The target was a plasmid maintenance system killer protein from Pseudomonadota. Its site was a largely helical surface, edged by loops, where basic side chains lay among nonpolar ones.

Target sequence: MIVSFADPETELIWSGRRSRKLPSDIQGVALRKLRLLNQARVLGDLRVPPGNRLEALRADRQGQHSIRINDQWRICFVWDDRGPINVEIVDYHG

Starting design, a 63-residue minibinder: MTPMEKLRAKGSKATNQDYDDALFEIDEFLTVAQLVELSEIEGDDKAFGAYVAELVREWEASQ

Modelled complex:
């Protein structure tokens, strides 16, 4: 179960509301990915579906993981014993 | 016009955005299995649209 958000726009989408700051075309996918994240019991649950591209991040995001929204956007989080913390939708250009 | 009404009016001309808008309205009623399936077929516009239409019909029937 999601424990915390690092970003108010992510929290807004989680609450079922549209963000005016994020692209409208990612918000449906983002919400569905957040629902999957909330239901994961262990980190490995997020390998399904494989399109999540579950990844342990490096360098300035060491200790975080991400799942894919599309080629540009990801959901980043820290996996804690209680569940995902510091969940945020990130412009991951590259 | 609501996302559901727009989706019905467009029929075969509906875009993935139109389907996502409809799903956003019913997202809290989707199961984990449905969420996984939606993600797996997201790149197949025909399959995605057909499945979303099915989910919307099921949701409407439950209202």
């Amino acid at each position: 179960m999601i424990v915390s958000f690092a970003d108010p726009e992510t929290e807004l989408i989680w609450s079922g509301r549209r963000s005016r700051k994020l692209p409208s075309d990612i918000q449906g996918v983002a919400l569905r990915k957040l629902r999957l994240l909330n239901q994961a019991r262990v980190l490995g649950d997020l390998r399904v579906p494989p399109g999540n591209r579950l990844e342990a991040l490096r360098a300035d995001r060491q200790g975080q993981h991400s799942i894919r929204i599309n080629d540009q956007w990801r959901i980043c989080f820290v996996w804690d014993d209680r569940g995902p913390i510091n969940v945020e939708i990130v412009d991951y250009h590259g | 016009m609501t996302p559901m009404e727009k989706l019905r009016a467009k029929g075969s001309k509906a875009t993935n955005q139109d389907y996502d808008d409809a799903l956003f309205e019913i997202d809290e009623f989707l199961t984990v299995a449905q969420l996984v399936e939606l993600s797996e077929i997201e790149g197949d516009d025909k399959a995605f649209g057909a499945y979303v239409a099915e989910l919307v019909r099921e949701w409407e029937a439950s209202q």

The binder's second helix faced target Arg18, Leu31, Arg32 and Arg35, while its third extended toward target Lys33, Gln39 and Pro49. Nothing was measured in a laboratory; all structures and outcomes were computed. Each step modified the working design, the best so far, and was compared with it.

Step 1, leucine in place of Asp27, was flagged for a predicted loss of affinity. The aspartate, on the second helix, had formed a salt bridge with target Arg35. Leucine rested against target Leu31 and Arg32 but reached Arg35 through a backbone hydrogen bond. A bulky nonpolar group probably suited these charged neighbours poorly.

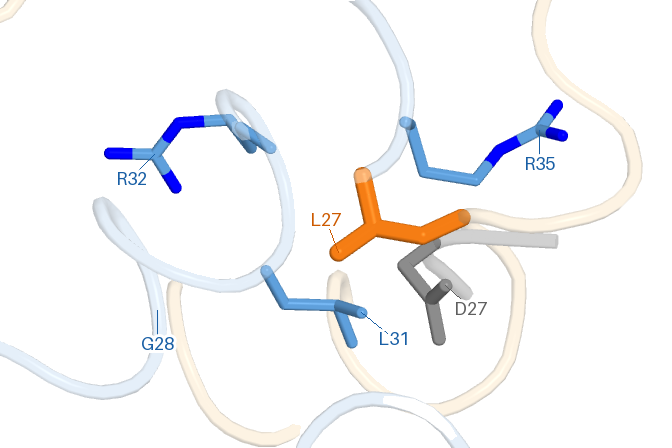
Leucine (orange) in place of binder Asp27 (gray), with target Gly28, Leu31, Arg32 and Arg35 in blue. Throughout, dashed lines are the polar contacts of just the one model drawn; some don't hold up in repeat predictions, and the text doesn't count them.

For step 2, glutamine in place of Phe24, the computed call was worse. The ring had spread from the second helix across target Gly16, Arg17, Arg18, Gln27, Gly28 and Leu31. Glutamine kept only Gly16 and Leu31, and its hydrogen bond to the Gly16 backbone apparently could not replace that broad coverage.

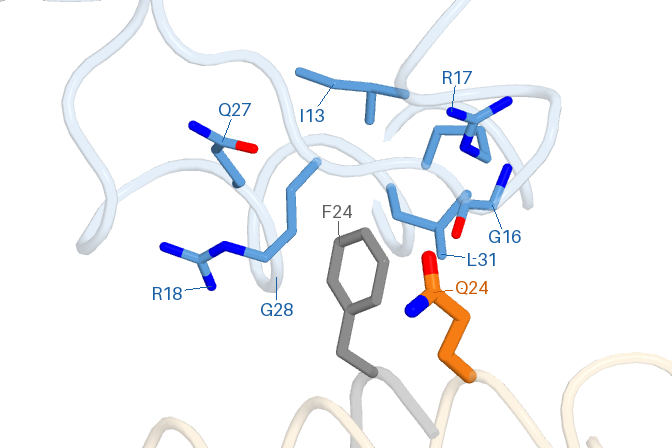
Glutamine in place of binder Phe24, with target Gly16, Arg18 and Leu31.

Step 3, glutamine in place of Phe24 with aspartate in place of Phe48, was modelled as a large impairment. The complex could not be placed reliably. Since glutamine alone had cost less, the aspartate seemed to add harm. Phe48, on the binder's fourth helix, had only grazed target Arg32, so a charge there may have disturbed the binder's own fold.

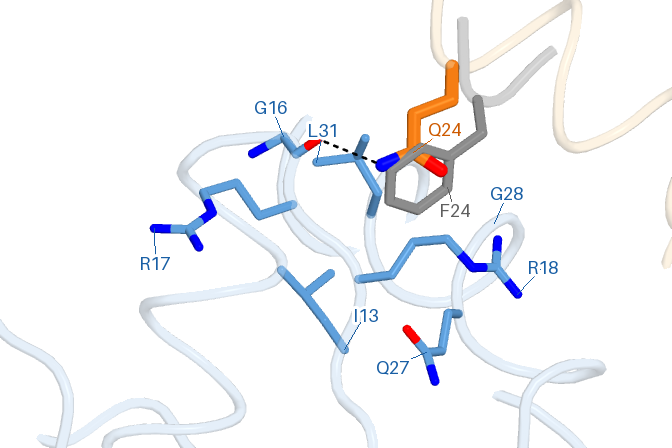
Glutamine in place of binder Phe24, with target Gly16, Arg17, Gln27 and Leu31.

The step 4 variant, with aspartate in place of Leu23, was predicted to be a far weaker binder. This second-helix leucine had leaned on target Arg32, whereas the variant had no dependable binding position. Offering that arginine an opposite charge was apparently no substitute for a nonpolar side chain.

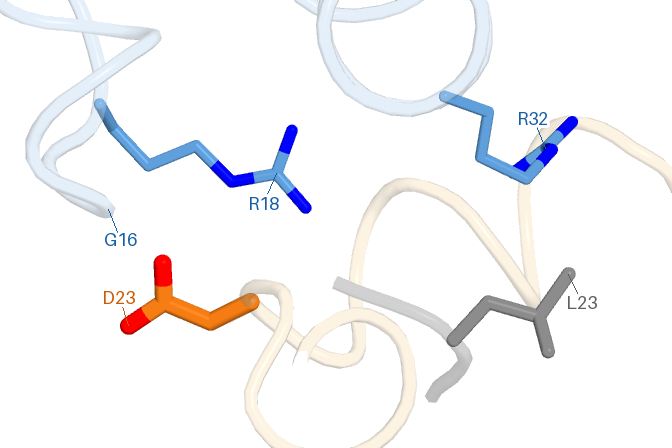
Aspartate in place of binder Leu23, overlaid on the earlier pose, with target Gly16, Arg18 and Arg32.

With tryptophan in place of Leu23 in step 5, the complex was expected to form far less readily. Its arrangement was again uncertain. The large ring may not have fitted the space leucine occupied beside target Arg32.

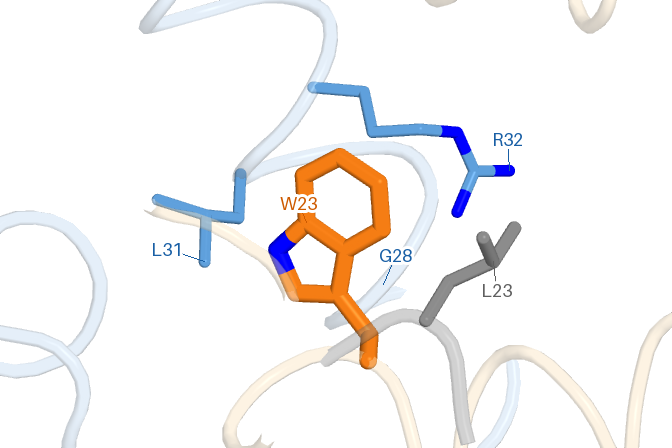
Tryptophan in place of binder Leu23, overlaid on the earlier pose, with target Gly28, Leu31 and Arg32.

Step 6, lysine in place of Asp20, was flagged for a computed drop in affinity. The aspartate, on the second helix, had paired with target Arg32. Lysine's contacts could not be assigned with confidence, but repulsion between positive charges was a plausible cause.

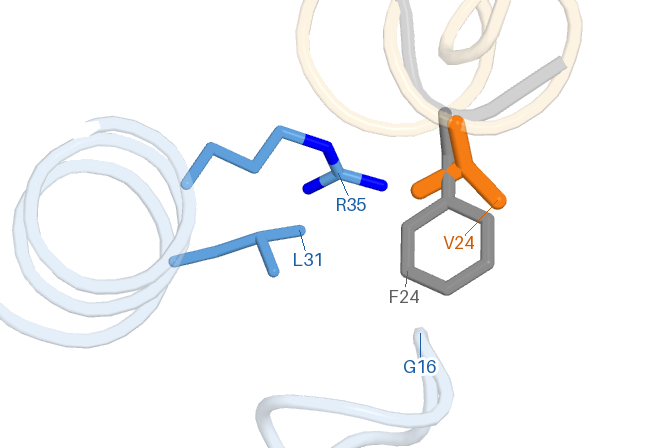
Valine in place of binder Phe24, with the old binder overlaid on the new pose, beside target Gly16, Leu31 and Arg35.

That lysine replacement had been preceded by a separate step, valine in place of Phe24 with methionine in place of Leu38, for which the predicted call was worse. Valine retained only target Gly16, and binder Asp27 lost target Leu31. On the third helix, methionine met target Arg32 as leucine had. Lost ring coverage was the likelier cause, although neither replacement was isolated.

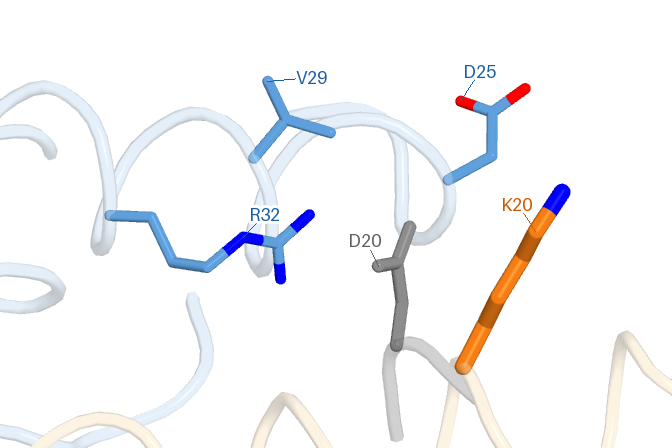
Lysine in place of binder Asp20, overlaid on the earlier pose, with target Asp25, Val29 and Arg32.

Step 8, asparagine in place of Asp27, was modelled as a large improvement. Asparagine stayed against target Leu31 and exchanged the salt bridge with target Arg35 for close packing plus side-chain and backbone hydrogen bonds. Binder Leu30, in the adjoining loop, also gained a backbone hydrogen bond to Arg35. The neutral amide seemingly let this arginine settle into a richer polar network. This variant became the working design.

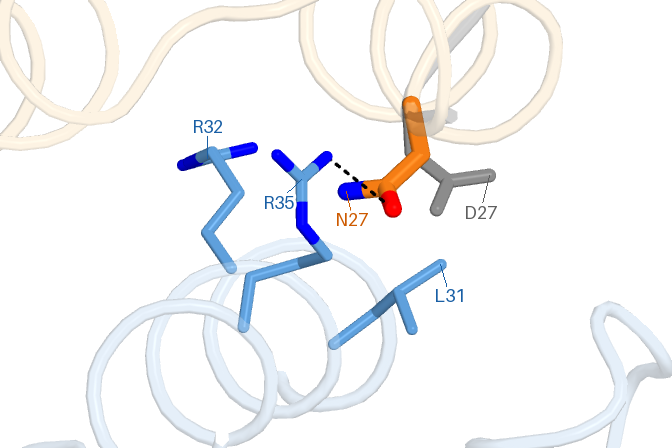
Asparagine in place of binder Asp27, with target Leu31, Arg32 and Arg35.

The step 9 variant, with glutamine in place of both Asp21 and Phe48, was predicted to bind far more weakly. On the second helix, Asp21's salt bridge to target Arg18 became a hydrogen bond. Gln48 made no lasting target contact, and binder Asn27 lost its side-chain hydrogen bond to target Arg35. Either replacement could have been responsible.

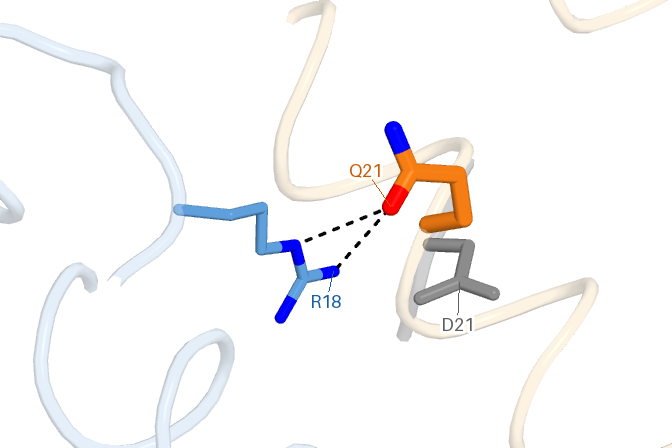
Glutamine in place of binder Asp21, with target Arg18.

With tyrosine in place of Asp20 and tryptophan in place of Glu28 in step 10, the complex was expected to form far less readily. Tyrosine touched target Val29 instead of pairing with Arg32. Tryptophan, also on the second helix, lay against target Trp14 and Arg35, where glutamate had only brushed the arginine. Binder Leu23, Leu35 and Val36 each lost packing, suggesting that the added bulk shifted the interface.

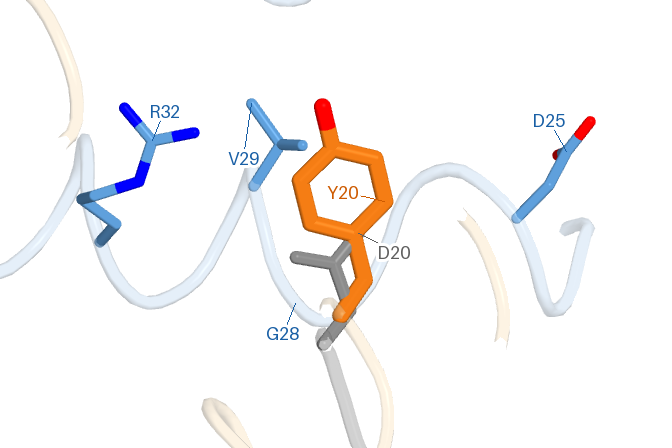
Tyrosine in place of binder Asp20, with target Asp25, Val29 and Arg32.

Step 11, tyrosine in place of Asp20 alone, was flagged for a large predicted affinity loss. Tyrosine found no stable partner, and target Arg32 lost both the salt bridge and its contact with binder Leu23. This replacement thus did harm without the tryptophan, probably because a large ring could not serve as a compact polar partner.

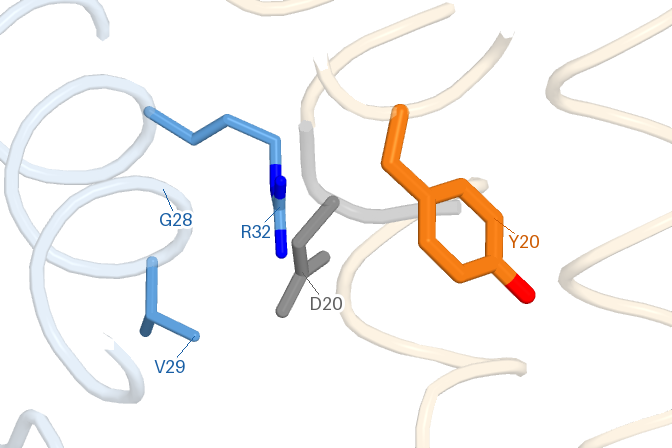
Tyrosine in place of binder Asp20, with target Gly28, Val29 and Arg32.

For step 12, phenylalanine in place of Asn27, the computed call was far worse. Packing against target Leu31 and Arg35 survived, as did the backbone hydrogen bond, but the side-chain bond to Arg35 vanished. As with leucine, nonpolar bulk appeared unsuitable here.

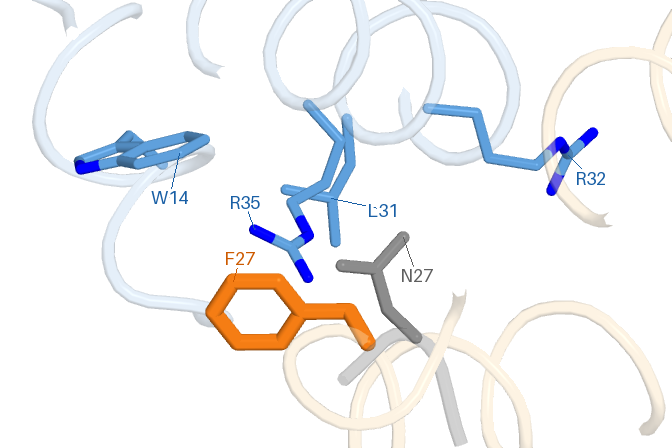
Phenylalanine in place of binder Asn27, with target Trp14, Leu31 and Arg35.

Step 13, glutamate in place of Phe24, was modelled as a severe impairment. No trustworthy arrangement emerged. Although the ring had covered target Arg17 and Arg18, that patch seemed to prefer a broad nonpolar face to a complementary charge.

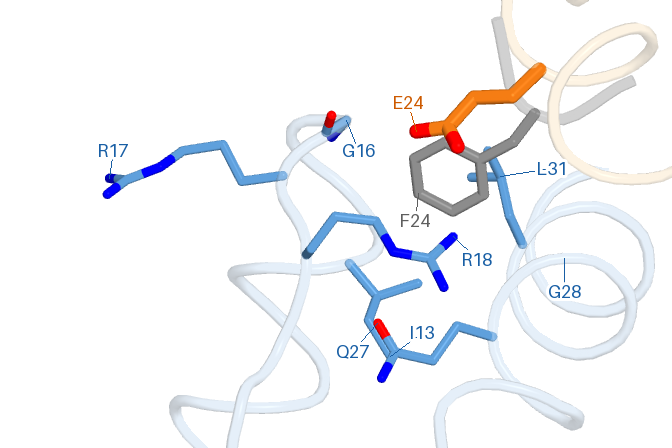
Glutamate in place of binder Phe24, with target Gly16, Arg17, Arg18 and Leu31.

The step 14 variant, with isoleucine in place of Leu23, was predicted to be a much weaker binder. Isoleucine only skimmed target Arg32, a modest change that did not explain so large an effect. Branching nearer the backbone may have disturbed the helix or its packing.

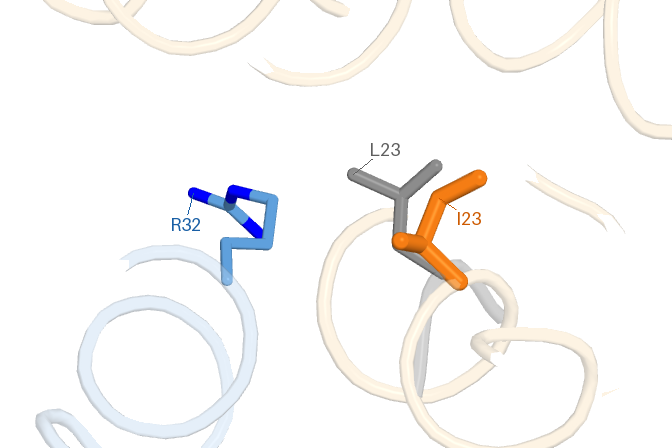
Isoleucine in place of binder Leu23, with target Arg32.

With tyrosine in place of Asp21 in step 15, the complex was expected to form much less readily. Tyrosine lay against target Arg18 without the former salt bridge. Together with step 9, this suggested that negative charge mattered here.

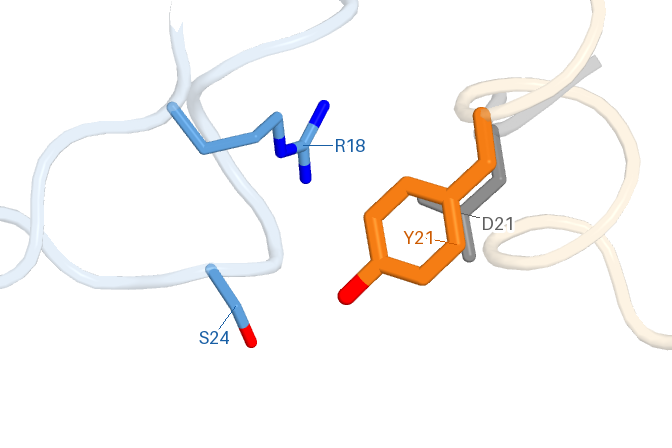
Tyrosine in place of binder Asp21, with target Arg18 and Ser24.

Step 16, alanine in place of Asn27 with tyrosine in place of Trp59, was flagged for a predicted affinity loss. Alanine kept only target Leu31, and the hydrogen bonds from binder positions 27 and 30 to target Arg35 disappeared. Position 59, on the fourth helix, had no persistent target contact either way. Alanine was the likelier cause, though it was not tested alone.

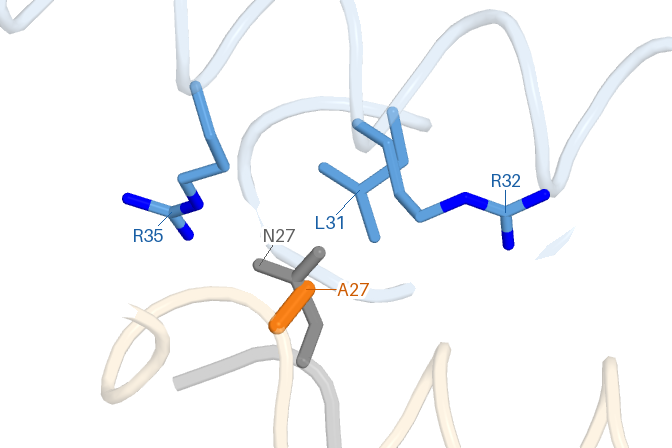
Alanine in place of binder Asn27, with target Leu31, Arg32 and Arg35.

For step 17, tryptophan in place of Leu30 with phenylalanine in place of Leu35, the computed call was far worse. Tryptophan pressed on target Arg32 and Arg35 but lacked the loop's backbone hydrogen bond. On the third helix, phenylalanine kept target Arg35 while trading Arg32 and Leu36 for Gln39. One or both rings may have crowded a close fit.

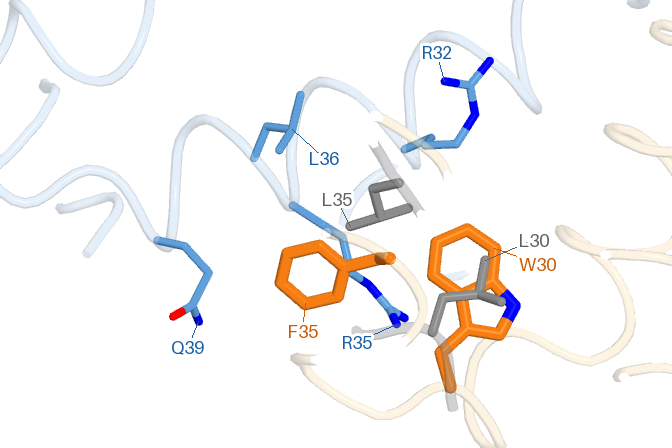
Tryptophan in place of binder Leu30 and phenylalanine in place of Leu35, with target Arg32, Arg35, Leu36 and Gln39.

Step 18, arginine in place of Asn16 with asparagine in place of Asp20, was modelled as an improvement. Asn20 held target Arg32 by a hydrogen bond instead of a salt bridge, while second-helix position 16 remained without a regular partner. Target Arg18 gained a backbone hydrogen bond with binder Asp21 and a salt bridge with binder Glu25, perhaps outweighing packing lost by binder Leu23 and Val36. Neither replacement could be credited alone, and both entered the working design.

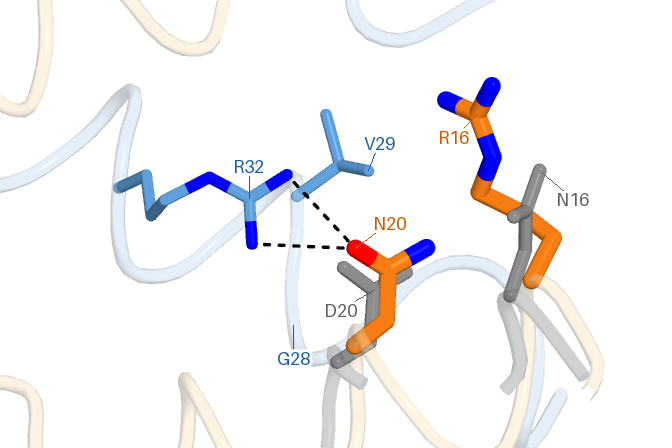
Arginine in place of binder Asn16 and asparagine in place of Asp20, with target Gly28, Val29 and Arg32.

The step 19 variant, with aspartate in place of Ser39, was predicted to be a stronger binder. In the working design, this third-helix serine had simply rested on target Pro49. Aspartate kept that contact and added a salt bridge to target Lys33, the probable source of the gain, while binder Val36 regained target Val48. The replacement was retained.

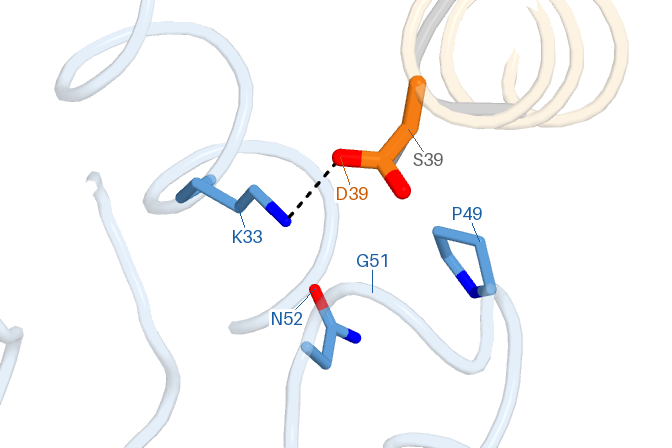
Aspartate in place of binder Ser39, with target Lys33 and Pro49.

The best design overall carried Arg16, Asn20, Asn27 and Asp39. It was predicted to be far better than the start, with a confidently modelled interface.

Final sequence: MTPMEKLRAKGSKATRQDYNDALFEINEFLTVAQLVELDEIEGDDKAFGAYVAELVREWEASQ

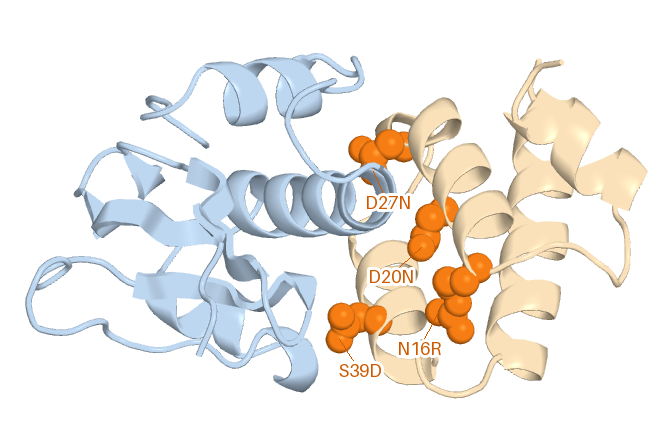
The whole final complex, with the target pale blue, the binder pale orange and side chains differing from the start as orange spheres.

The predictions favored a binder that met each basic target residue with a particular partner: aspartate at position 21 for Arg18, aspartate at 39 for Lys33, and asparagine at 27 for Arg35, supported by the backbone bond from binder Leu30. Position 20 suited a compact hydrogen-bond acceptor facing target Arg32, with asparagine tested only alongside binder Arg16. Nonpolar contact rested on binder Phe24, whose ring spanned target Gly16 and Leu31, and on binder Val32, Leu35 and Val36. Leucine remained preferred at 23, even though its target contact had faded, and Phe48 appeared worth keeping, possibly for the fold. The predictions disfavored lysine at 20, large rings at 20, 21, 23 or 27, a small or polar residue at 24, and acids placed at nonpolar positions merely because a target arginine lay nearby.